Editing a minibinder against an ArsC family transcriptional regulator

The target is a bacterial ArsC family transcriptional regulator, or possibly one domain of it.

Target sequence: MIQIFGTKKCKESAKALRFFKERNIKVHFVDLADKGISKGELQNISRSVPLAELIDIESREYEKLNLKYMKFNPEDEIIAHPLIIKTPIVRAGKRASCGLKPEVWGEMALAEDV

Starting binder sequence: QQHQQQAADADDDQFYEIIMKVLKEGDAEGDDEFIYELIGDALEYAERNGDEEARREVEELRRRYAAR

Predicted structure:
């Protein structure tokens, strides 16, 4: 089972979703415009991708919050403002990736075959 | 065997919505090959579901991209 955190307007999220659907791998898509991400989910993801790397410093939400001028806790800010996340986040068990990573998605897809 | 097709249909509906949003909002800078892949996926969706309205909408989008 693959979980994707993304948005419906993000083409990179669509690329990830298409990648796994082509391979007949079931995907659970989490729309970050609709839902947040939990602390447990972030802790799982952070075993592969440092929390600071999940933040899209070029996103409109990041700029709106003026985060570049502040010290902040990445976990707290991501939970409070999930739209600062760099989409897609792709999660497969203990593994996760952030952004456009088709080579990593390929490794995840192979592991899901058994 | 056909029961899993219903679960795939639910995932298909969500995927189709995402495809159409990407195609309509033009978030496809420099990705012409990907755009035509998405158009193909959307047409396949419409055919699988017998959805004539969806097929017409996707064909209109295809014509728009071809005329660019």
């Amino acid at each position: 089972m693959i979980q994707i955190f993304g948005t419906k307007k993000c083409k990179e999220s669509a690329k990830a979703l298409r990648f796994f659907k082509e391979r007949n791998i079931k995907v659970h898509f989490v729309d970050l415009a609709d839902k947040g991400i939990s602390k447990g989910e972030l802790q799982n993801i952070s075993r592969s991708v440092p929390l600071a790397e999940l933040i899209d410093i070029e996103s409109r939400e990041y700029e709106k919050l003026n985060l570049k001028y502040m010290k902040f806790n990445p976990e707290d800010e991501i939970i409070a403002h999930p739209l600062i996340i760099k989409t897609p986040i792709v999660r497969a068990g203990k593994r996760a990736s952030c952004g456009l990573k088709p080579e990593v998605w390929g490794e995840m897809a192979l592991a899901e075959d058994v | 065997q056909q029961h899993q097709q219903q679960a795939a249909d639910a995932d298909d509906d969500q995927f189709y919505e995402i495809i159409m949003k990407v195609l309509k909002e033009g978030d496809a800078e420099g990705d012409d090959e990907f755009i035509y892949e998405l158009i193909g996926d959307a047409l396949e969706y419409a055919e699988r579901n017998g959805d004539e309205e969806a097929r017409r909408e996707v064909e209109e989008l295809r014509r728009r991209y071809a005329a660019r």

All structures and effects on binding described here come from computation, not experiment.

The first mutant changes the binder's Asp12 to Glu and Ile18 to Leu. Asp12 forms a salt bridge with target Lys21, and Ile18 rests against target Lys8 and Phe29. What do these conservative edits do? They are predicted to diminish binding, and the starting design stays. The mutant cannot be placed reliably on the target, so neither edit can be singled out, though reach and branching may matter even when charge and hydrophobicity are preserved.

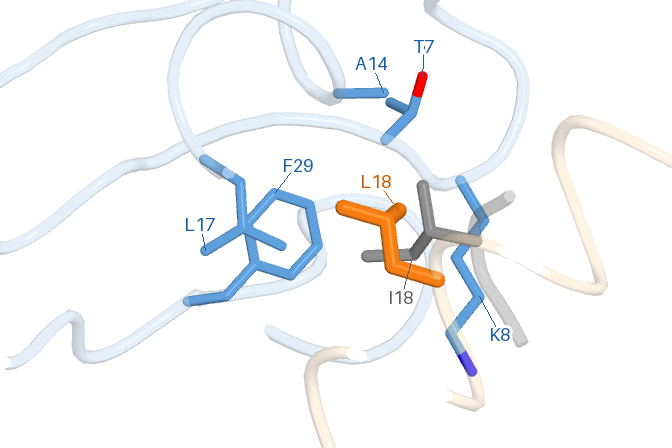
Ile18 to Leu near target Lys8, Leu17 and Phe29, with the old side chain gray, the new one orange and target residues blue. In every panel, a dashed line is a polar contact in that particular model; the text goes by what most predictions agree on, which may be fewer bonds.

In the binder's first helix, Lys21 lies against target Lys8 and Lys9, and Glu25 against Lys9. What follows from changing Lys21 to Ser and Glu25 to Tyr? The pair is predicted to boost binding and becomes the best design so far. Ser21 nestles against Lys8 and hydrogen bonds to its backbone, binder Val22 gains a backbone-to-backbone hydrogen bond with Lys8, and Tyr25 only grazes Lys9. Removing a long, positive side chain may let the helix approach this lysine-rich loop, although the edits are not tested separately.

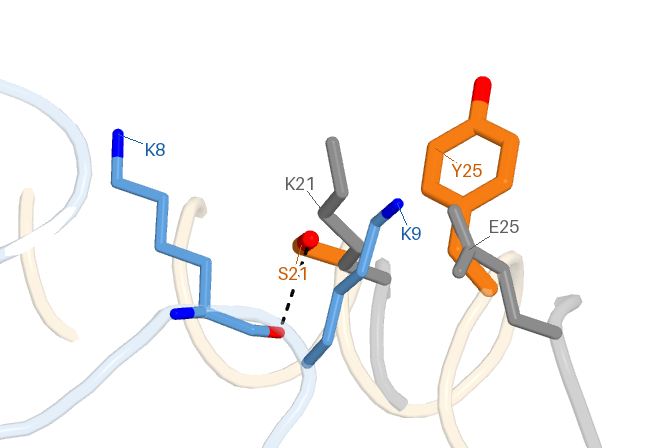
Lys21 to Ser and Glu25 to Tyr beside target Lys8 and Lys9.

Leu38, in the binder's second helix, just brushes target Arg18. How does changing Leu38 to Lys affect the best design so far? Binding is predicted to diminish, and the edit is dropped. Lys38 puts a positive charge near Arg18, and that repulsion probably outweighs the packing gained by binder Val22 and Asp27 along the target's loop.

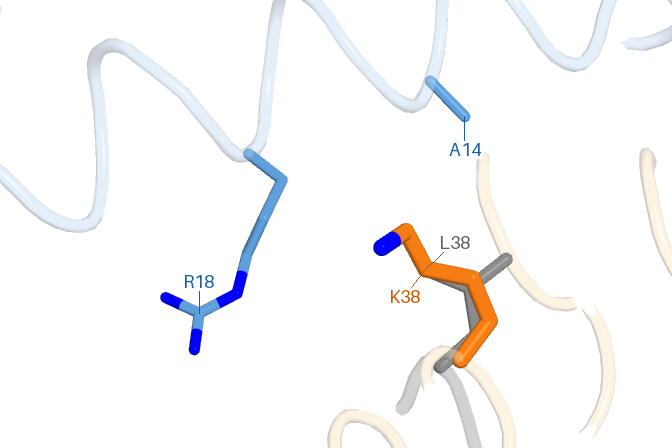
Leu38 to Lys near target Ala14 and Arg18.

The binder's Phe15 lies across Leu17, Arg18 and Lys21 on a target helix. What happens on changing Phe15 to Leu? This is predicted to diminish binding sharply, so Phe15 stays. No dependable bound arrangement emerges. A broad ring can cover a leucine and the hydrocarbon stems of arginine and lysine together, which the smaller Leu presumably cannot.

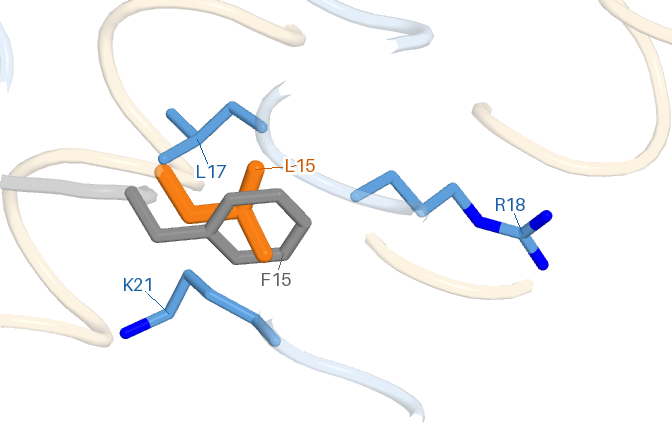
Phe15 to Leu facing target Leu17, Arg18 and Lys21.

The next mutant changes Phe34 to Tyr and Asp41 to Asn in the binder's second helix. Phe34 sits against target Ala14 and Lys15, while Asp41 pairs with target Arg18. How does it fare? It is predicted to diminish binding greatly and is set aside. Its position on the target is uncertain. Asn gives up a salt bridge's negative charge and Tyr adds a hydroxyl at a nonpolar contact, so either could be responsible.

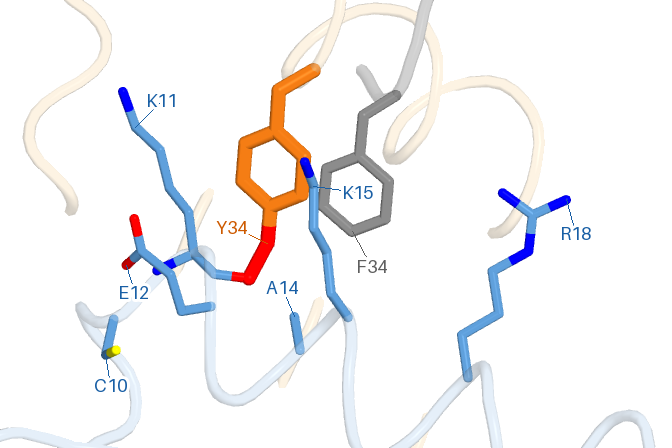
Phe34 to Tyr near target Lys11, Ala14, Lys15 and Arg18.

Consider changing the binder's Phe15 to Tyr, where it covers target Leu17, Arg18 and Lys21. What is the effect of the added hydroxyl? It is predicted to boost binding, making this the best design so far. Tyr15 touches the same residues and gains no identified hydrogen bond, so the contacts do not explain the gain. A ring with a polar tip may simply suit these charged neighbors.

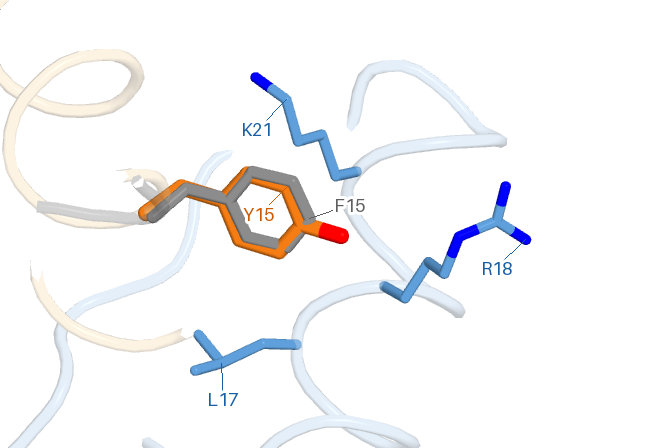
Phe15 to Tyr against target Leu17, Arg18 and Lys21.

Now the binder's Tyr25 changes to Glu, Ala28 to Leu and Asp31 to Glu. Tyr25 rests on target Lys9. In the loop between the binder's helices, Ala28 skims target Lys11, and Asp31 leans on Lys11 and forms salt bridges with it and target Lys15. What is the combined result? Together the edits are predicted to boost binding, and all are carried forward. Glu25 adds a salt bridge to Lys9, Leu28 packs against Lys11, and Glu31 keeps the contacts of Asp31. Elsewhere, binder Val22 reaches target Ala14, while binder Glu17 loses its bridge to target Lys8 and binder Phe34 leaves Lys11. Matching the lysines' charged tips while covering their stems plausibly helps, but no single edit can take the credit.

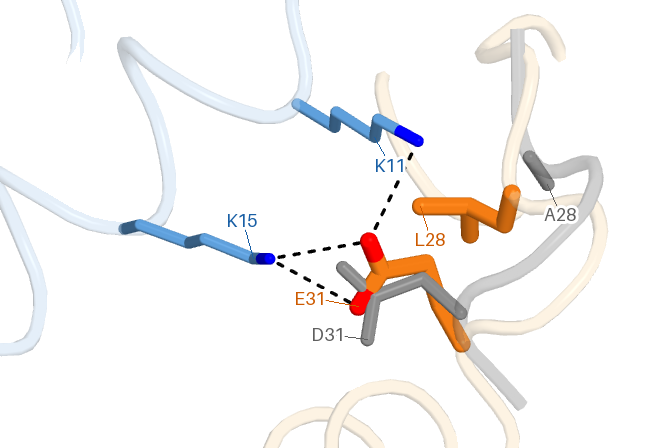
Asp31 to Glu and Ala28 to Leu beside target Lys11 and Lys15.

The binder's Asp12 pairs with target Lys21, and its Val22 touches target Ala14 while bonding backbone to backbone with target Lys8. What comes of changing Asp12 to Gly and Val22 to Ile? Binding is predicted to diminish steeply, and neither edit is kept. Gly12 makes no lasting contact. Ile22 still touches Ala14, but both it and binder Ser21 lack the hydrogen bonds to Lys8, though binder Gln14 gains one to the backbone of target Phe29. The lost salt bridge, glycine's flexibility and crowding by Ile could each contribute.

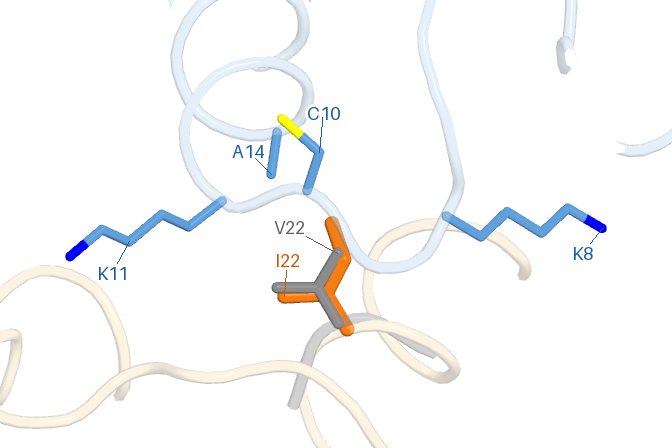
Val22 to Ile near target Lys8, Cys10, Lys11 and Ala14.

With the loop edits in place, the binder's Tyr15 still lies on target Leu17, Arg18 and Lys21. What does changing Tyr15 to Phe do here? The reversal is predicted to diminish binding, so Tyr15 remains. Phe15 touches the same residues, again leaving the cause unclear, but the preference for Tyr now holds in two backgrounds.

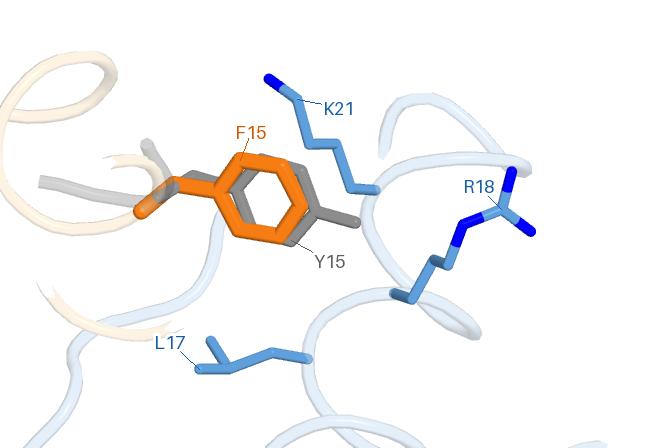
Tyr15 to Phe against target Leu17, Arg18 and Lys21.

Another mutant changes the binder's Gln14 to His, Leu28 to Arg and Glu31 to His. Gln14 grazes target Phe29, Leu28 and Glu31 lie against target Lys11, and Glu31 bridges to Lys11 and target Lys15. Which way does the prediction move? The edits are predicted to diminish binding severely and are discarded. His14 settles against Phe29, but Arg28 and His31 make no persistent contact, and a new bridge from binder Asp32 to Lys11 does not make up the loss. A more positive loop is probably a poor match for these lysines.

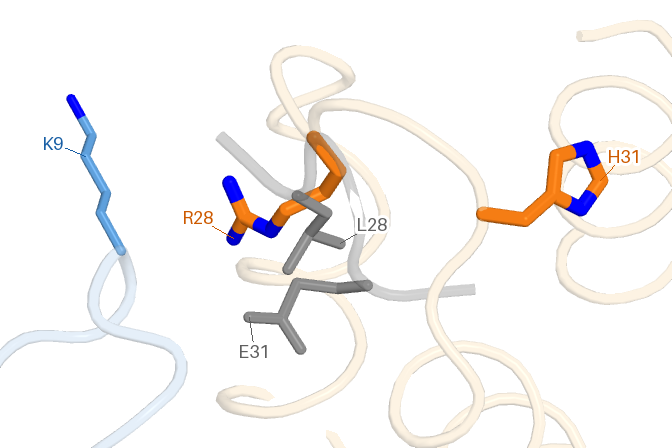
Glu31 to His and Leu28 to Arg with target Lys9, the old binder laid onto the new pose.

The binder's Tyr15 covers target Leu17, Arg18 and Lys21, and its Phe34 covers target Ala14 and Lys15. What if Tyr15 changes to Phe and Phe34 to Tyr? The exchange is predicted to diminish binding greatly and is not adopted. Phe15 keeps the same partners, while Tyr34 stays on Lys15 and hydrogen bonds to the backbone of target Lys11 and Lys15 but leaves Ala14. Since Phe15 alone costs less, Tyr34 likely adds a penalty, perhaps by trading close nonpolar packing for polar contacts.

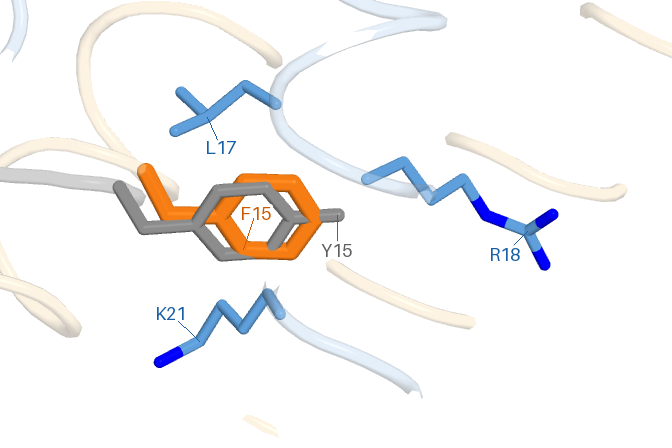
Tyr15 to Phe beside target Leu17, Arg18 and Lys21.

Asp11, in the binder's first helix, makes only a glancing contact with target Lys26. What does changing Asp11 to Glu bring? Predicted binding is essentially unchanged, and the best design so far keeps Asp11. The longer Glu11 lies against Lys26 and hydrogen bonds to the backbone of target Val27. These contacts may be too peripheral to count for much.

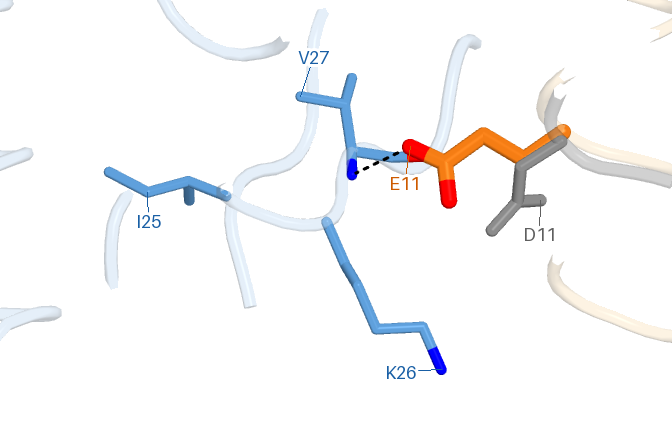
Asp11 to Glu near target Ile25, Lys26 and Val27.

In the binder's loop, Leu28 rests on target Lys11 and Glu29 only brushes it. How does changing Leu28 to Ile and Glu29 to Tyr turn out? This mutant is predicted to diminish binding and is left behind. Ile28 scarcely reaches Lys11, Tyr29 finds no stable partner, and binder Glu31 stops packing against Lys11. Poorer coverage of that lysine and the loss of a nearby negative charge are both plausible causes.

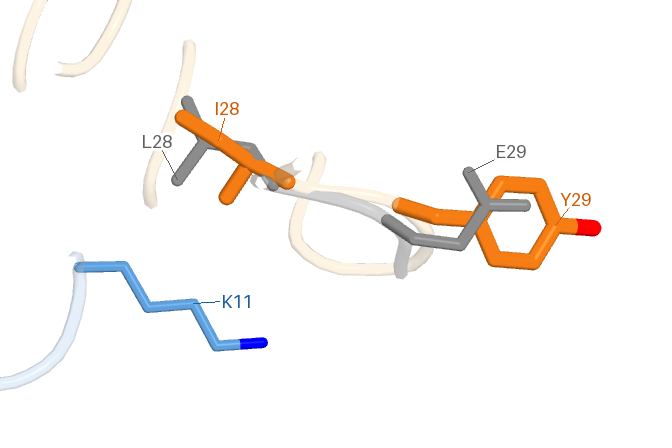
Leu28 to Ile and Glu29 to Tyr near target Lys11.

The binder's Phe34 contacts target Ala14 and Lys15, and its Glu37 lies along target Arg18 in a salt bridge. What is the result of changing Phe34 to His and Glu37 to Lys? Binding is predicted to diminish sharply, so both original residues stay. His34 keeps the same partners, but Lys37 sets a positive charge against Arg18, and binder Tyr15 loses its contact with that arginine. Replacing attraction with repulsion is a likely cause, though the smaller, more polar His may contribute.

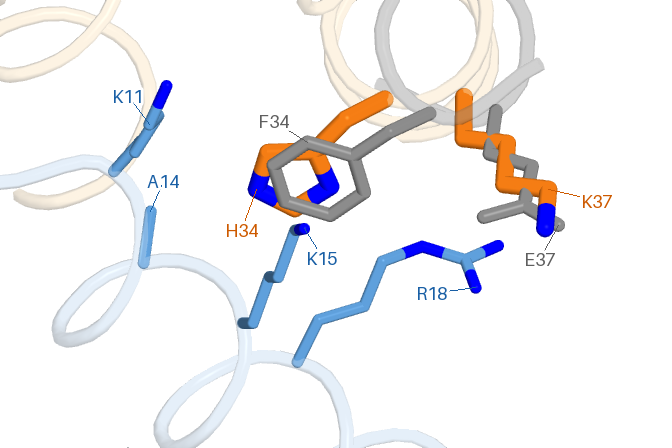
Phe34 to His and Glu37 to Lys near target Ala14, Lys15 and Arg18.

Next the binder's Gln5 changes to Leu, Ile18 to Arg and Glu29 to Leu. Gln5 has no regular target contact, Ile18 sits among target Lys8, Leu17 and Phe29, and Glu29 skims target Lys11. Where does this leave the design? The combination is predicted to diminish binding heavily and is rejected. There is no trustworthy model of its complex. Arg18 is a natural suspect, bringing a long, positive side chain to a largely nonpolar patch beside a lysine, but its effect is not isolated.

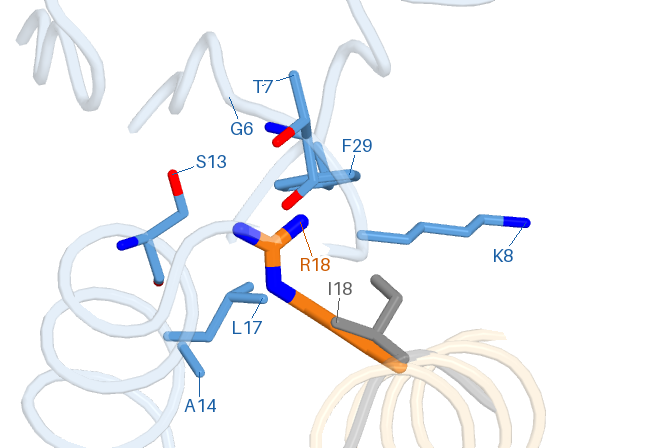
Ile18 to Arg near target Lys8, Leu17 and Phe29, the mutant laid onto the earlier design's pose.

The binder's Asp12 bridges to target Lys21, its Glu31 to target Lys11 and Lys15, and its Phe34 lies on target Ala14 and Lys15. What happens when Asp12 changes to Glu, Glu31 to Trp and Phe34 to Tyr? These edits are predicted to diminish binding by a wide margin, and none is retained. Glu12 preserves its salt bridge, whereas Trp31 lies against Lys11 and Lys15 without pairing with their charges. Tyr34 again exchanges Ala14 for backbone hydrogen bonds. The losses at positions 31 and 34 seem the likeliest causes.

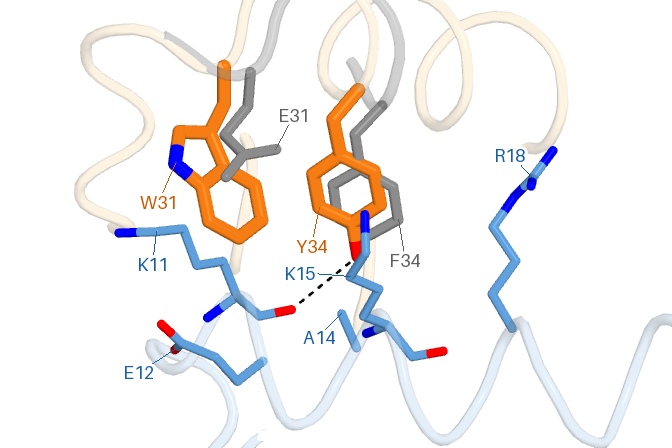
Phe34 to Tyr and Glu31 to Trp near target Lys11, Ala14 and Lys15.

The binder's Val22 and Phe34 both touch target Ala14; Val22 also bonds to the backbone of target Lys8, and Phe34 meets target Lys15. How does the interface respond to changing Val22 to Asp and Phe34 to Gln? Binding is predicted to diminish drastically, and the mutant goes no further. No reliable placement is found. Ala14 offers only a methyl side chain, so polar replacements probably give up nonpolar packing for little return.

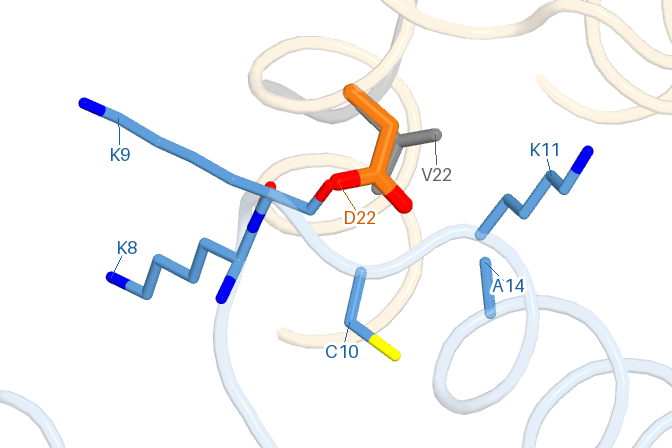
Val22 to Asp near target Lys8, Cys10 and Ala14, the mutant laid onto the earlier design's pose.

The binder's Ile18 fits against target Lys8, Leu17 and Phe29. What does changing Ile18 to Val do? It makes no appreciable difference to predicted binding, and Ile18 is retained. Val18 reaches the same residues, while binder Gln14 settles against Phe29 and binder Glu17 bridges to Lys8. Val shares Ile's branching next to the backbone, which may preserve the fit.

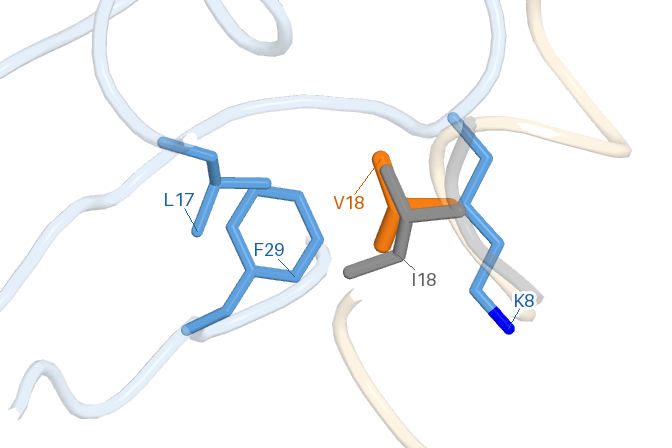
Ile18 to Val among target Lys8, Leu17 and Phe29.

The binder's Gln5 makes no consistent contact with the target, and its Leu38 just grazes target Arg18. What follows from changing Gln5 to Phe and Leu38 to Phe? The pair is predicted to diminish binding greatly and is not kept. Phe5 finds no partner. Phe38 presses against target Ala14 and Arg18, while binder Val22 shifts from Ala14 to target Lys11 and binder Glu25 stops packing against target Lys9. The extra bulk at 38 may displace established contacts, though an effect of Phe5 cannot be excluded.

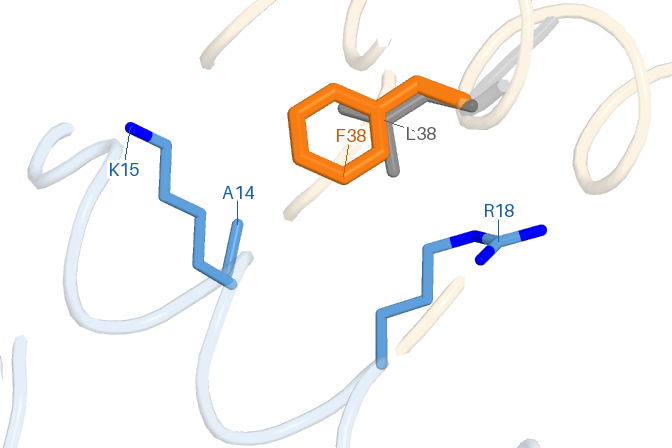
Leu38 to Phe near target Ala14, Lys15 and Arg18.

The best design overall differs from the start by Phe15 to Tyr, Lys21 to Ser, Ala28 to Leu and Asp31 to Glu, with position 25 back at its original Glu. It is predicted to bind far better than the start, with a confidently modelled interface.

Final binder sequence: QQHQQQAADADDDQYYEIIMSVLKEGDLEGEDEFIYELIGDALEYAERNGDEEARREVEELRRRYAAR

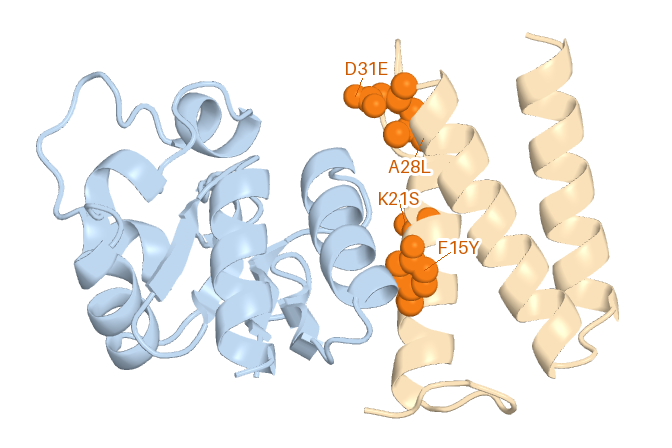
The whole final complex, with the target pale blue, the binder pale orange and side chains that differ from the start as orange spheres.

Against this positively charged target surface, the predictions favor nonpolar packing surrounded by acidic side chains. They favor an aromatic ring at binder position 15, Tyr over Phe, across target Leu17, Arg18 and Lys21, and Ile or Val at 18 against target Lys8, Leu17 and Phe29. Binder Val22 and Phe34 cover target Ala14, and Leu28 covers the stem of target Lys11. A small Ser at binder position 21 accompanies hydrogen bonds to the backbone of target Lys8. Among the binder's acids, Asp12 pairs with target Lys21, Glu25 with Lys9, Glu31 with Lys11 and Lys15, and Glu37 and Asp41 with Arg18.

The predictions argue against positive charge near the target's Arg18 or lysines, removing those acids, losing the ring at binder position 15, polar groups at 22 or 34, and extra bulk at 22 or 38. The evidence is firmest for positions 15 and 18 and against Lys at 38, where single edits are tested; the rest is inferred from edits made together.